# Fitting a nanobody to DNA ligase

The nanobody covers a patch of an Enterobacteriaceae DNA ligase formed by two helical stretches and a loop. Leucines lie among glutamates and an arginine, so the surface mixes oily and charged groups.

Target sequence: MEPIEQQLTELRTTLRHHEYLYHVMDAPEIPDAEYDRLMRELRELEAQRPDLITPDSPTQRVARRR

Starting nanobody: QVKLQESGGGLVQPGESLTLSCAVSVRLSSFQRLGWYRQAPGKQREMVASILLKSITKYLDSVKGRFTVSRDNTKNTVKLQMNSLKPEDTAIYYCNAERFTDYESYDYWGQGTQVTVSS

Every structure and binding outcome described here is computed, not measured. Numbering runs sequentially along each chain, without an antibody scheme. Each candidate mutates the incumbent, the best nanobody so far.

## Candidate 1

In the nanobody's CDR2 loop, L53 rests against target E10, T14 and L38, while S55 hydrogen-bonds to target Q7 and E10. What do L53→K and S55→L do?

Result: The candidate ranks below the start and cannot be placed reliably. Charging a nonpolar contact or removing a hydroxyl could each be responsible.

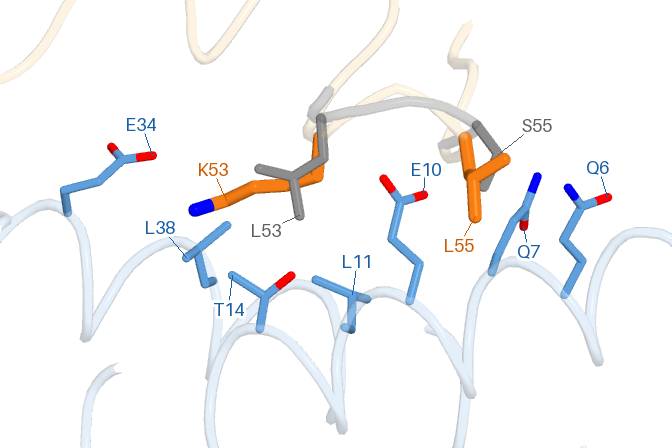
L53→K and S55→L overlaid on the earlier pose, with old side chains gray, new ones orange and target residues, including Q7, E10 and L38, blue. Here and below, any dashes link polar atoms that lie close in one sampled model; the text follows the consensus of the predictions, so the two can differ.

## Candidate 2

S55 bonds to target Q7 and E10, and D102 in CDR3 grazes the target loop from P28 to P31. How do S55→T and D102→R fare?

Result: The pair is predicted to strengthen binding and is carried forward. T55 keeps the hydrogen bonds and adds packing against target Q6 and E10, while R102 meets target P28. The extra methyl may help, as may removing a negative charge near target E29.

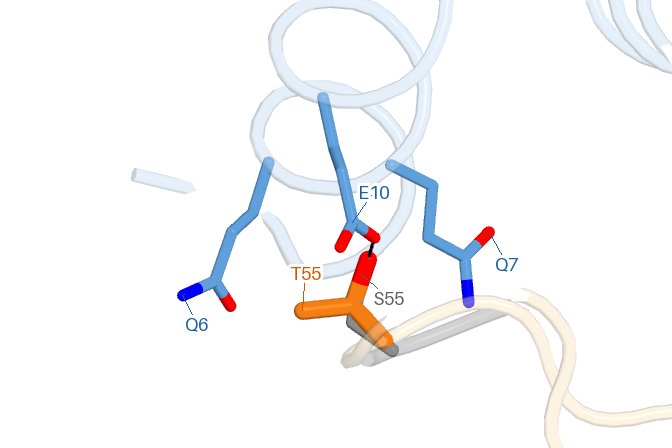
S55→T beside target Q6, Q7 and E10.

## Candidate 3

T57 only brushes target Q7, and R102 lies against target P28. What follows from T57→L and R102→Y?

Result: This candidate scores far below the incumbent, with no dependable pose. The modest original contacts do not explain so large a drop.

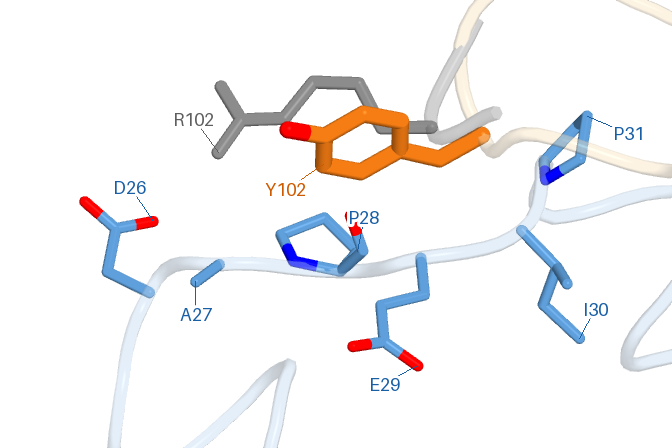
R102→Y overlaid on the earlier pose, near target P28 and E29.

## Candidate 4

L53 contacts target E10 and T14, and K54 has a backbone hydrogen bond with that glutamate. What happens with L53→G and K54→R?

Result: A much weaker binder is expected, and its placement is uncertain. Arginine keeps the charge, so suspicion falls on glycine, which removes packing and loosens the backbone, though neither is tested alone.

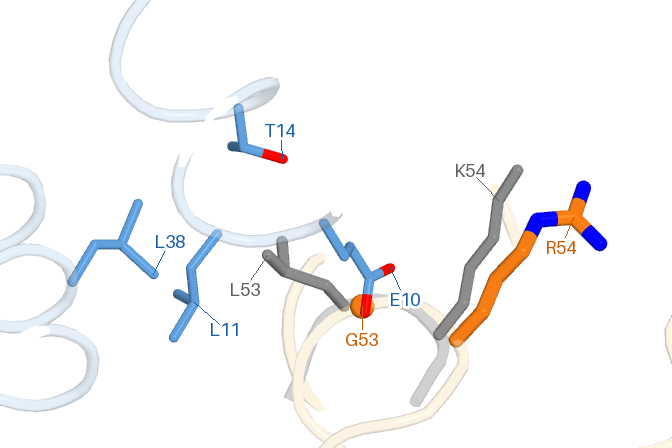
L53→G and K54→R overlaid on the earlier pose, near target E10 and T14.

## Candidate 5

L53 leans on target E10 and T14, whereas E104 scarcely reaches target P31. Where do L53→K and E104→W rank?

Result: They rank far lower, without a trustworthy pose. Lysine might seem a partner for target E10, but nearby target L11 and L38 may favor a nonpolar neighbor. The tryptophan's share is unknown.

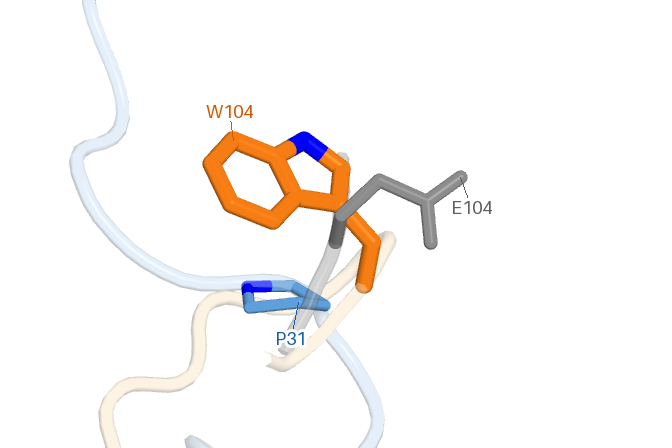
E104→W overlaid on the earlier pose, near target P31.

## Candidate 6

K58 forms salt bridges with target E41 and E44, and L53 touches target E10 and T14. What if L53→K accompanies K58→R?

Result: Predicted binding weakens sharply, and no clear pose emerges. Arginine could in principle keep the bridges, making the recurring L53→K the likelier cause.

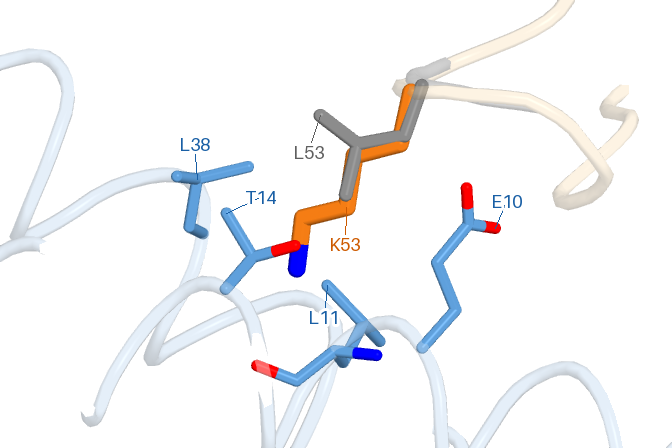
L53→K overlaid on the earlier pose, among target E10, L11, T14 and L38.

## Candidate 7

I56 sits against target Q7 and L11, while K58 pairs with target E41 and E44. What is the effect of I56→Y and K58→Y?

Result: The candidate ranks far lower, its position unresolved. Tyrosine cannot replace lysine's charge, and a ring at 56 may crowd the target helix.

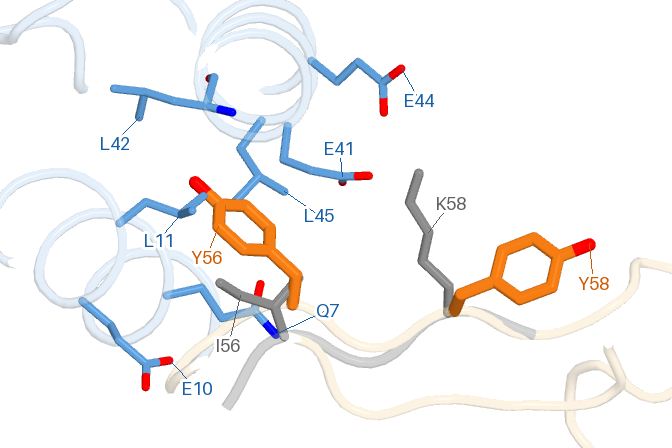
I56→Y and K58→Y overlaid on the earlier pose, near target Q7, L11, E41 and E44.

## Candidate 8

L52 contacts target L38 and E41, I56 target Q7 and L11, and R102 target P28. How do L52→G, I56→W and R102→Y compare?

Result: They score far below the incumbent and give no reliable pose. A gap at 52 and excess bulk at 56 are plausible causes, and Y102 may contribute.

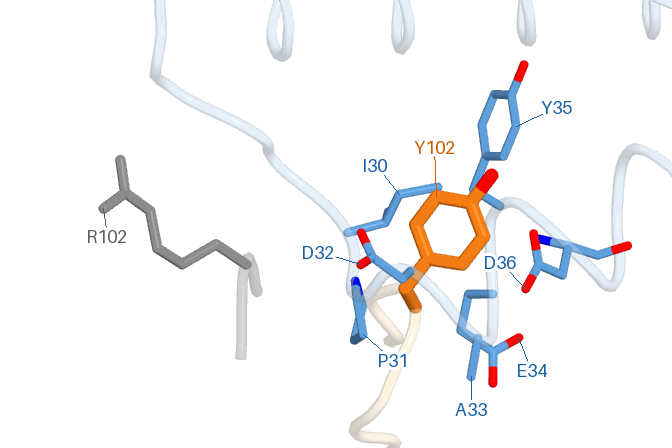
R102→Y overlaid on the earlier pose, near target I30, P31 and E34.

## Candidate 9

L52 touches target L38 and E41, L53 meets target E10 and T14, and K58 bridges to target E41 and E44. What comes of L52→R, L53→Y and K58→A?

Result: The trio is predicted to weaken binding greatly, leaving the pose in doubt. Alanine forfeits the salt bridges, and replacing both leucines probably disturbs the nonpolar fit.

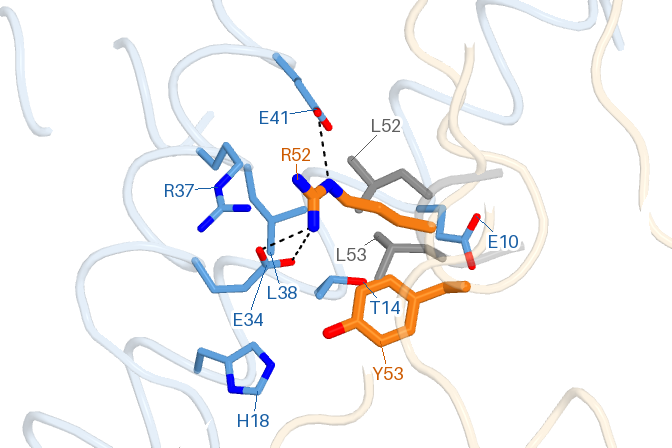
L52→R and L53→Y near target E10, T14, L38 and E41.

## Candidate 10

T55 hydrogen-bonds to target Q7 and E10, and K58 pairs with target E41 and E44. How do T55→H and K58→H perform?

Result: A weaker binder is expected, with no settled placement. Histidine is mostly neutral and shaped unlike threonine, so it may reproduce neither interaction.

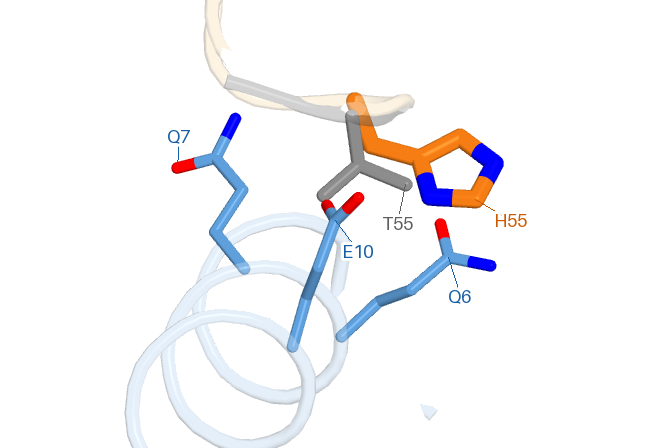
T55→H beside target Q6, Q7 and E10.

## Candidate 11

L53 lies against target E10 and T14, while T55 hydrogen-bonds to that glutamate. What do L53→M and T55→I change?

Result: The candidate scores far lower and lacks a credible pose. Isoleucine branches like threonine but has no hydroxyl, suggesting that this group matters, although flexible methionine may also fit poorly.

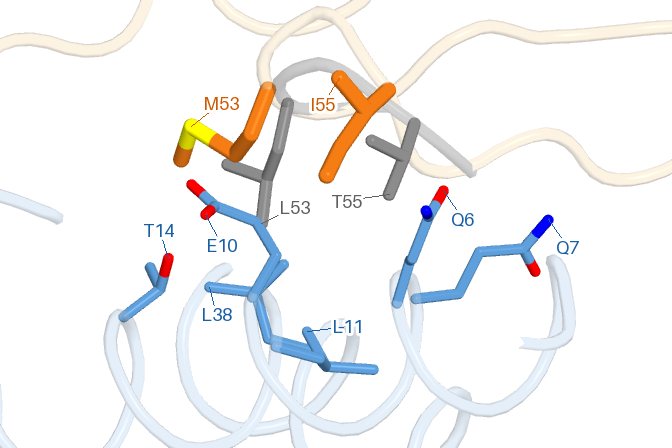
T55→I and L53→M near target Q7, E10 and T14.

## Candidate 12

R33 in CDR1 presses against target R37, another positive residue, and K54 has a backbone hydrogen bond with target E10. Where do R33→W and K54→Q lead?

Result: This candidate is expected to be a much stronger binder and becomes the incumbent. W33 hydrogen-bonds to target E34 and lies against target R37 and E41. Q54 keeps the backbone bond and nestles against target E10. The nanobody's unchanged Q32 gains a hydrogen bond to target E34 and contact with target L38. Exchanging charge repulsion for a broad ring is a likely benefit, but Q54 may share the credit.

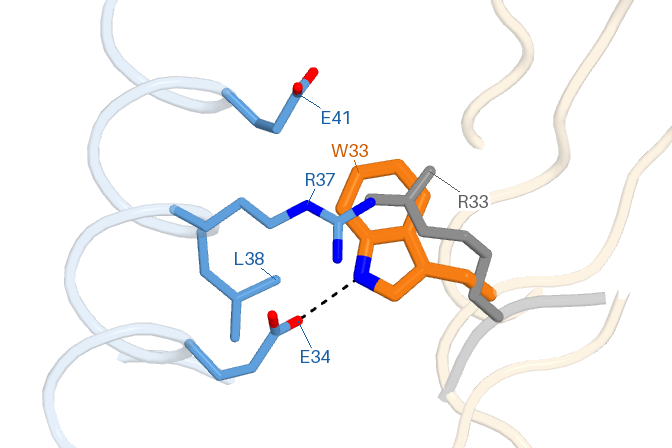
R33→W among target E34, R37, L38 and E41.

## Candidate 13

L52 rests on target L38 and E41, and T55 bonds to target Q7 and E10. What happens with L52→R and T55→R?

Result: The candidate ranks far lower and cannot be positioned with confidence. Despite the nearby glutamates, arginine is probably too long for these close contacts.

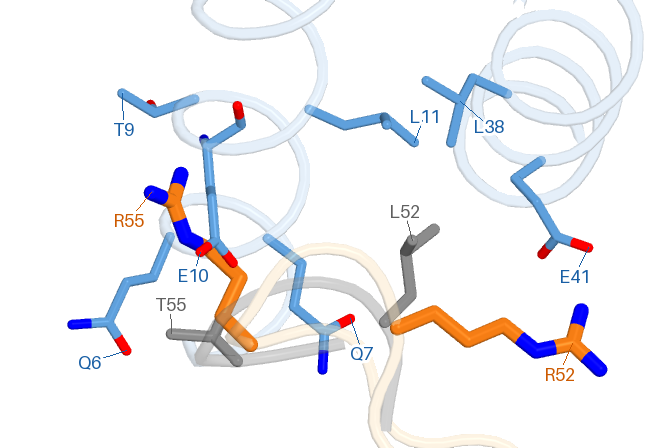
L52→R and T55→R overlaid on the earlier pose, near target Q7, E10, L38 and E41.

## Candidate 14

Q32 engages target E34 and L38, I56 touches target Q7 and L11, and E104 skims target P31. How do Q32→I, I56→V and E104→D fare?

Result: They score above the incumbent, and all are kept. V56 retains both partners, and L52 now reaches target L11. I32 loses the hydrogen bond and, like D104, makes only marginal contact. The smaller valine may let CDR2 settle closer, but the contacts do not single out a cause.

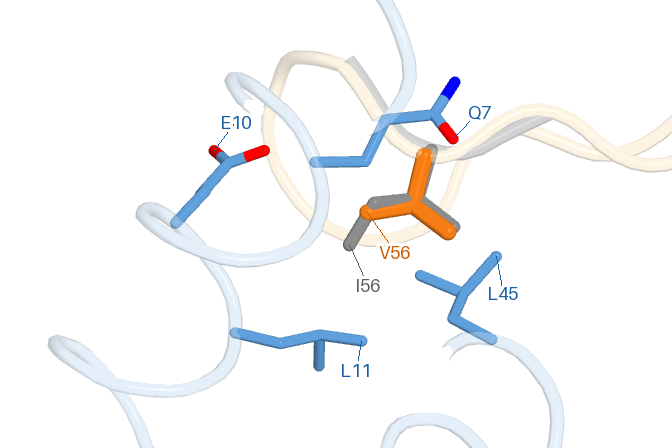
I56→V beside target Q7, E10, L11 and L45.

## Candidate 15

W33 bonds to target E34 and covers target R37 and E41, while Y103 grazes target P31. What follows from W33→Y and Y103→W?

Result: Binding is predicted to be much weaker. Y33 hydrogen-bonds to target E34 and R37 but loses contact with target E41, and W103 stays peripheral. Tryptophan's breadth may matter more than an added hydrogen bond, though W103 could also carry a cost.

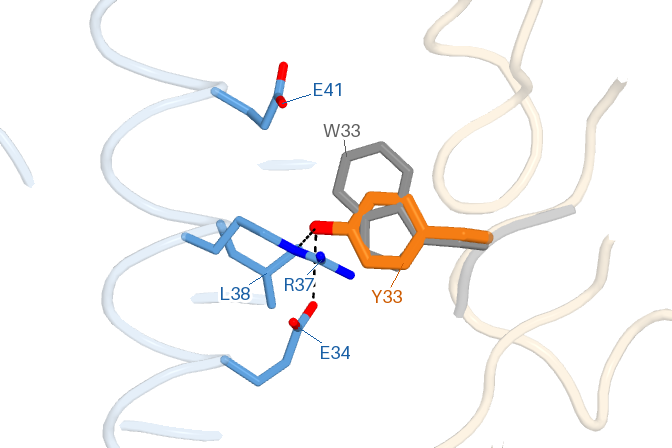
W33→Y among target E34, R37, L38 and E41.

## Candidate 16

W33 meets target E34, R37 and E41, and F100 lies on target I30, P31 and E34. What do W33→K and F100→Y do?

Result: The pair ranks far lower. K33 loses the ring's contacts and puts positive charge beside target R37, probably restoring repulsion. Y100 loses target I30, and L52 trades target L11 for R37. New packing of I32 against target E34 and L38 apparently cannot compensate.

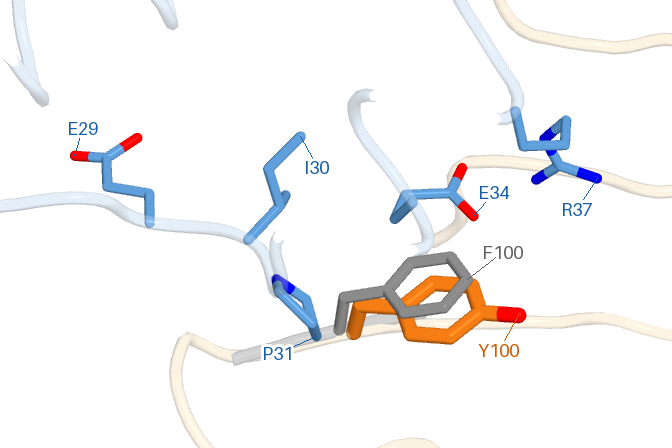
F100→Y near target I30, P31 and E34.

## What this target wants

Candidate 14 is the overall best and ranks far above the start, with a confidently predicted interface. It carries Q32→I, R33→W, K54→Q, S55→T, I56→V, D102→R and E104→D.

Final nanobody: QVKLQESGGGLVQPGESLTLSCAVSVRLSSFIWLGWYRQAPGKQREMVASILLQTVTKYLDSVKGRFTVSRDNTKNTVKLQMNSLKPEDTAIYYCNAERFTRYDSYDYWGQGTQVTVSS

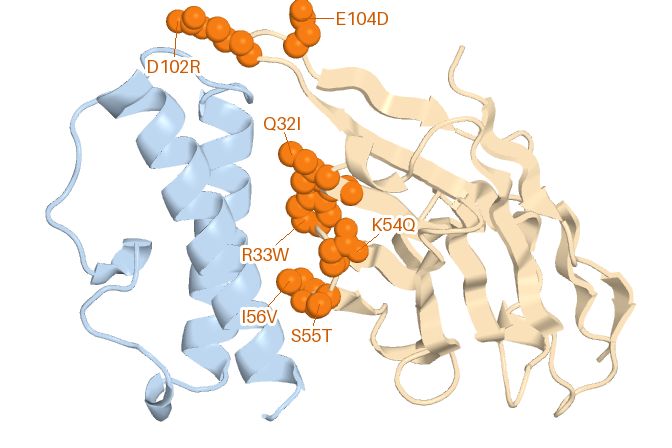
The final complex, with the target pale blue, the nanobody pale orange and side chains that differ from the start as orange spheres.

The predictions favor a closely fitted CDR2: leucines at 52 and 53 around target L11, a compact aliphatic residue at 56, and a small hydroxyl-bearing residue at 55 for target E10. Backbone hydrogen bonds at 54 and 55 hold this loop against the helix, and lysine at 58 pairs with target E41 and E44.

Elsewhere they favor tryptophan at 33, across target E34, R37 and E41. In CDR3, F100 and R102 cover the target loop, while E98, never mutated, forms a salt bridge with target R37.

They disfavor positive charge at 33, glycine or charged residues at 52 and 53, bulk at 55 and 56, and loss of the charge at 58. Because the mutations always come in groups, each single-position preference remains an inference.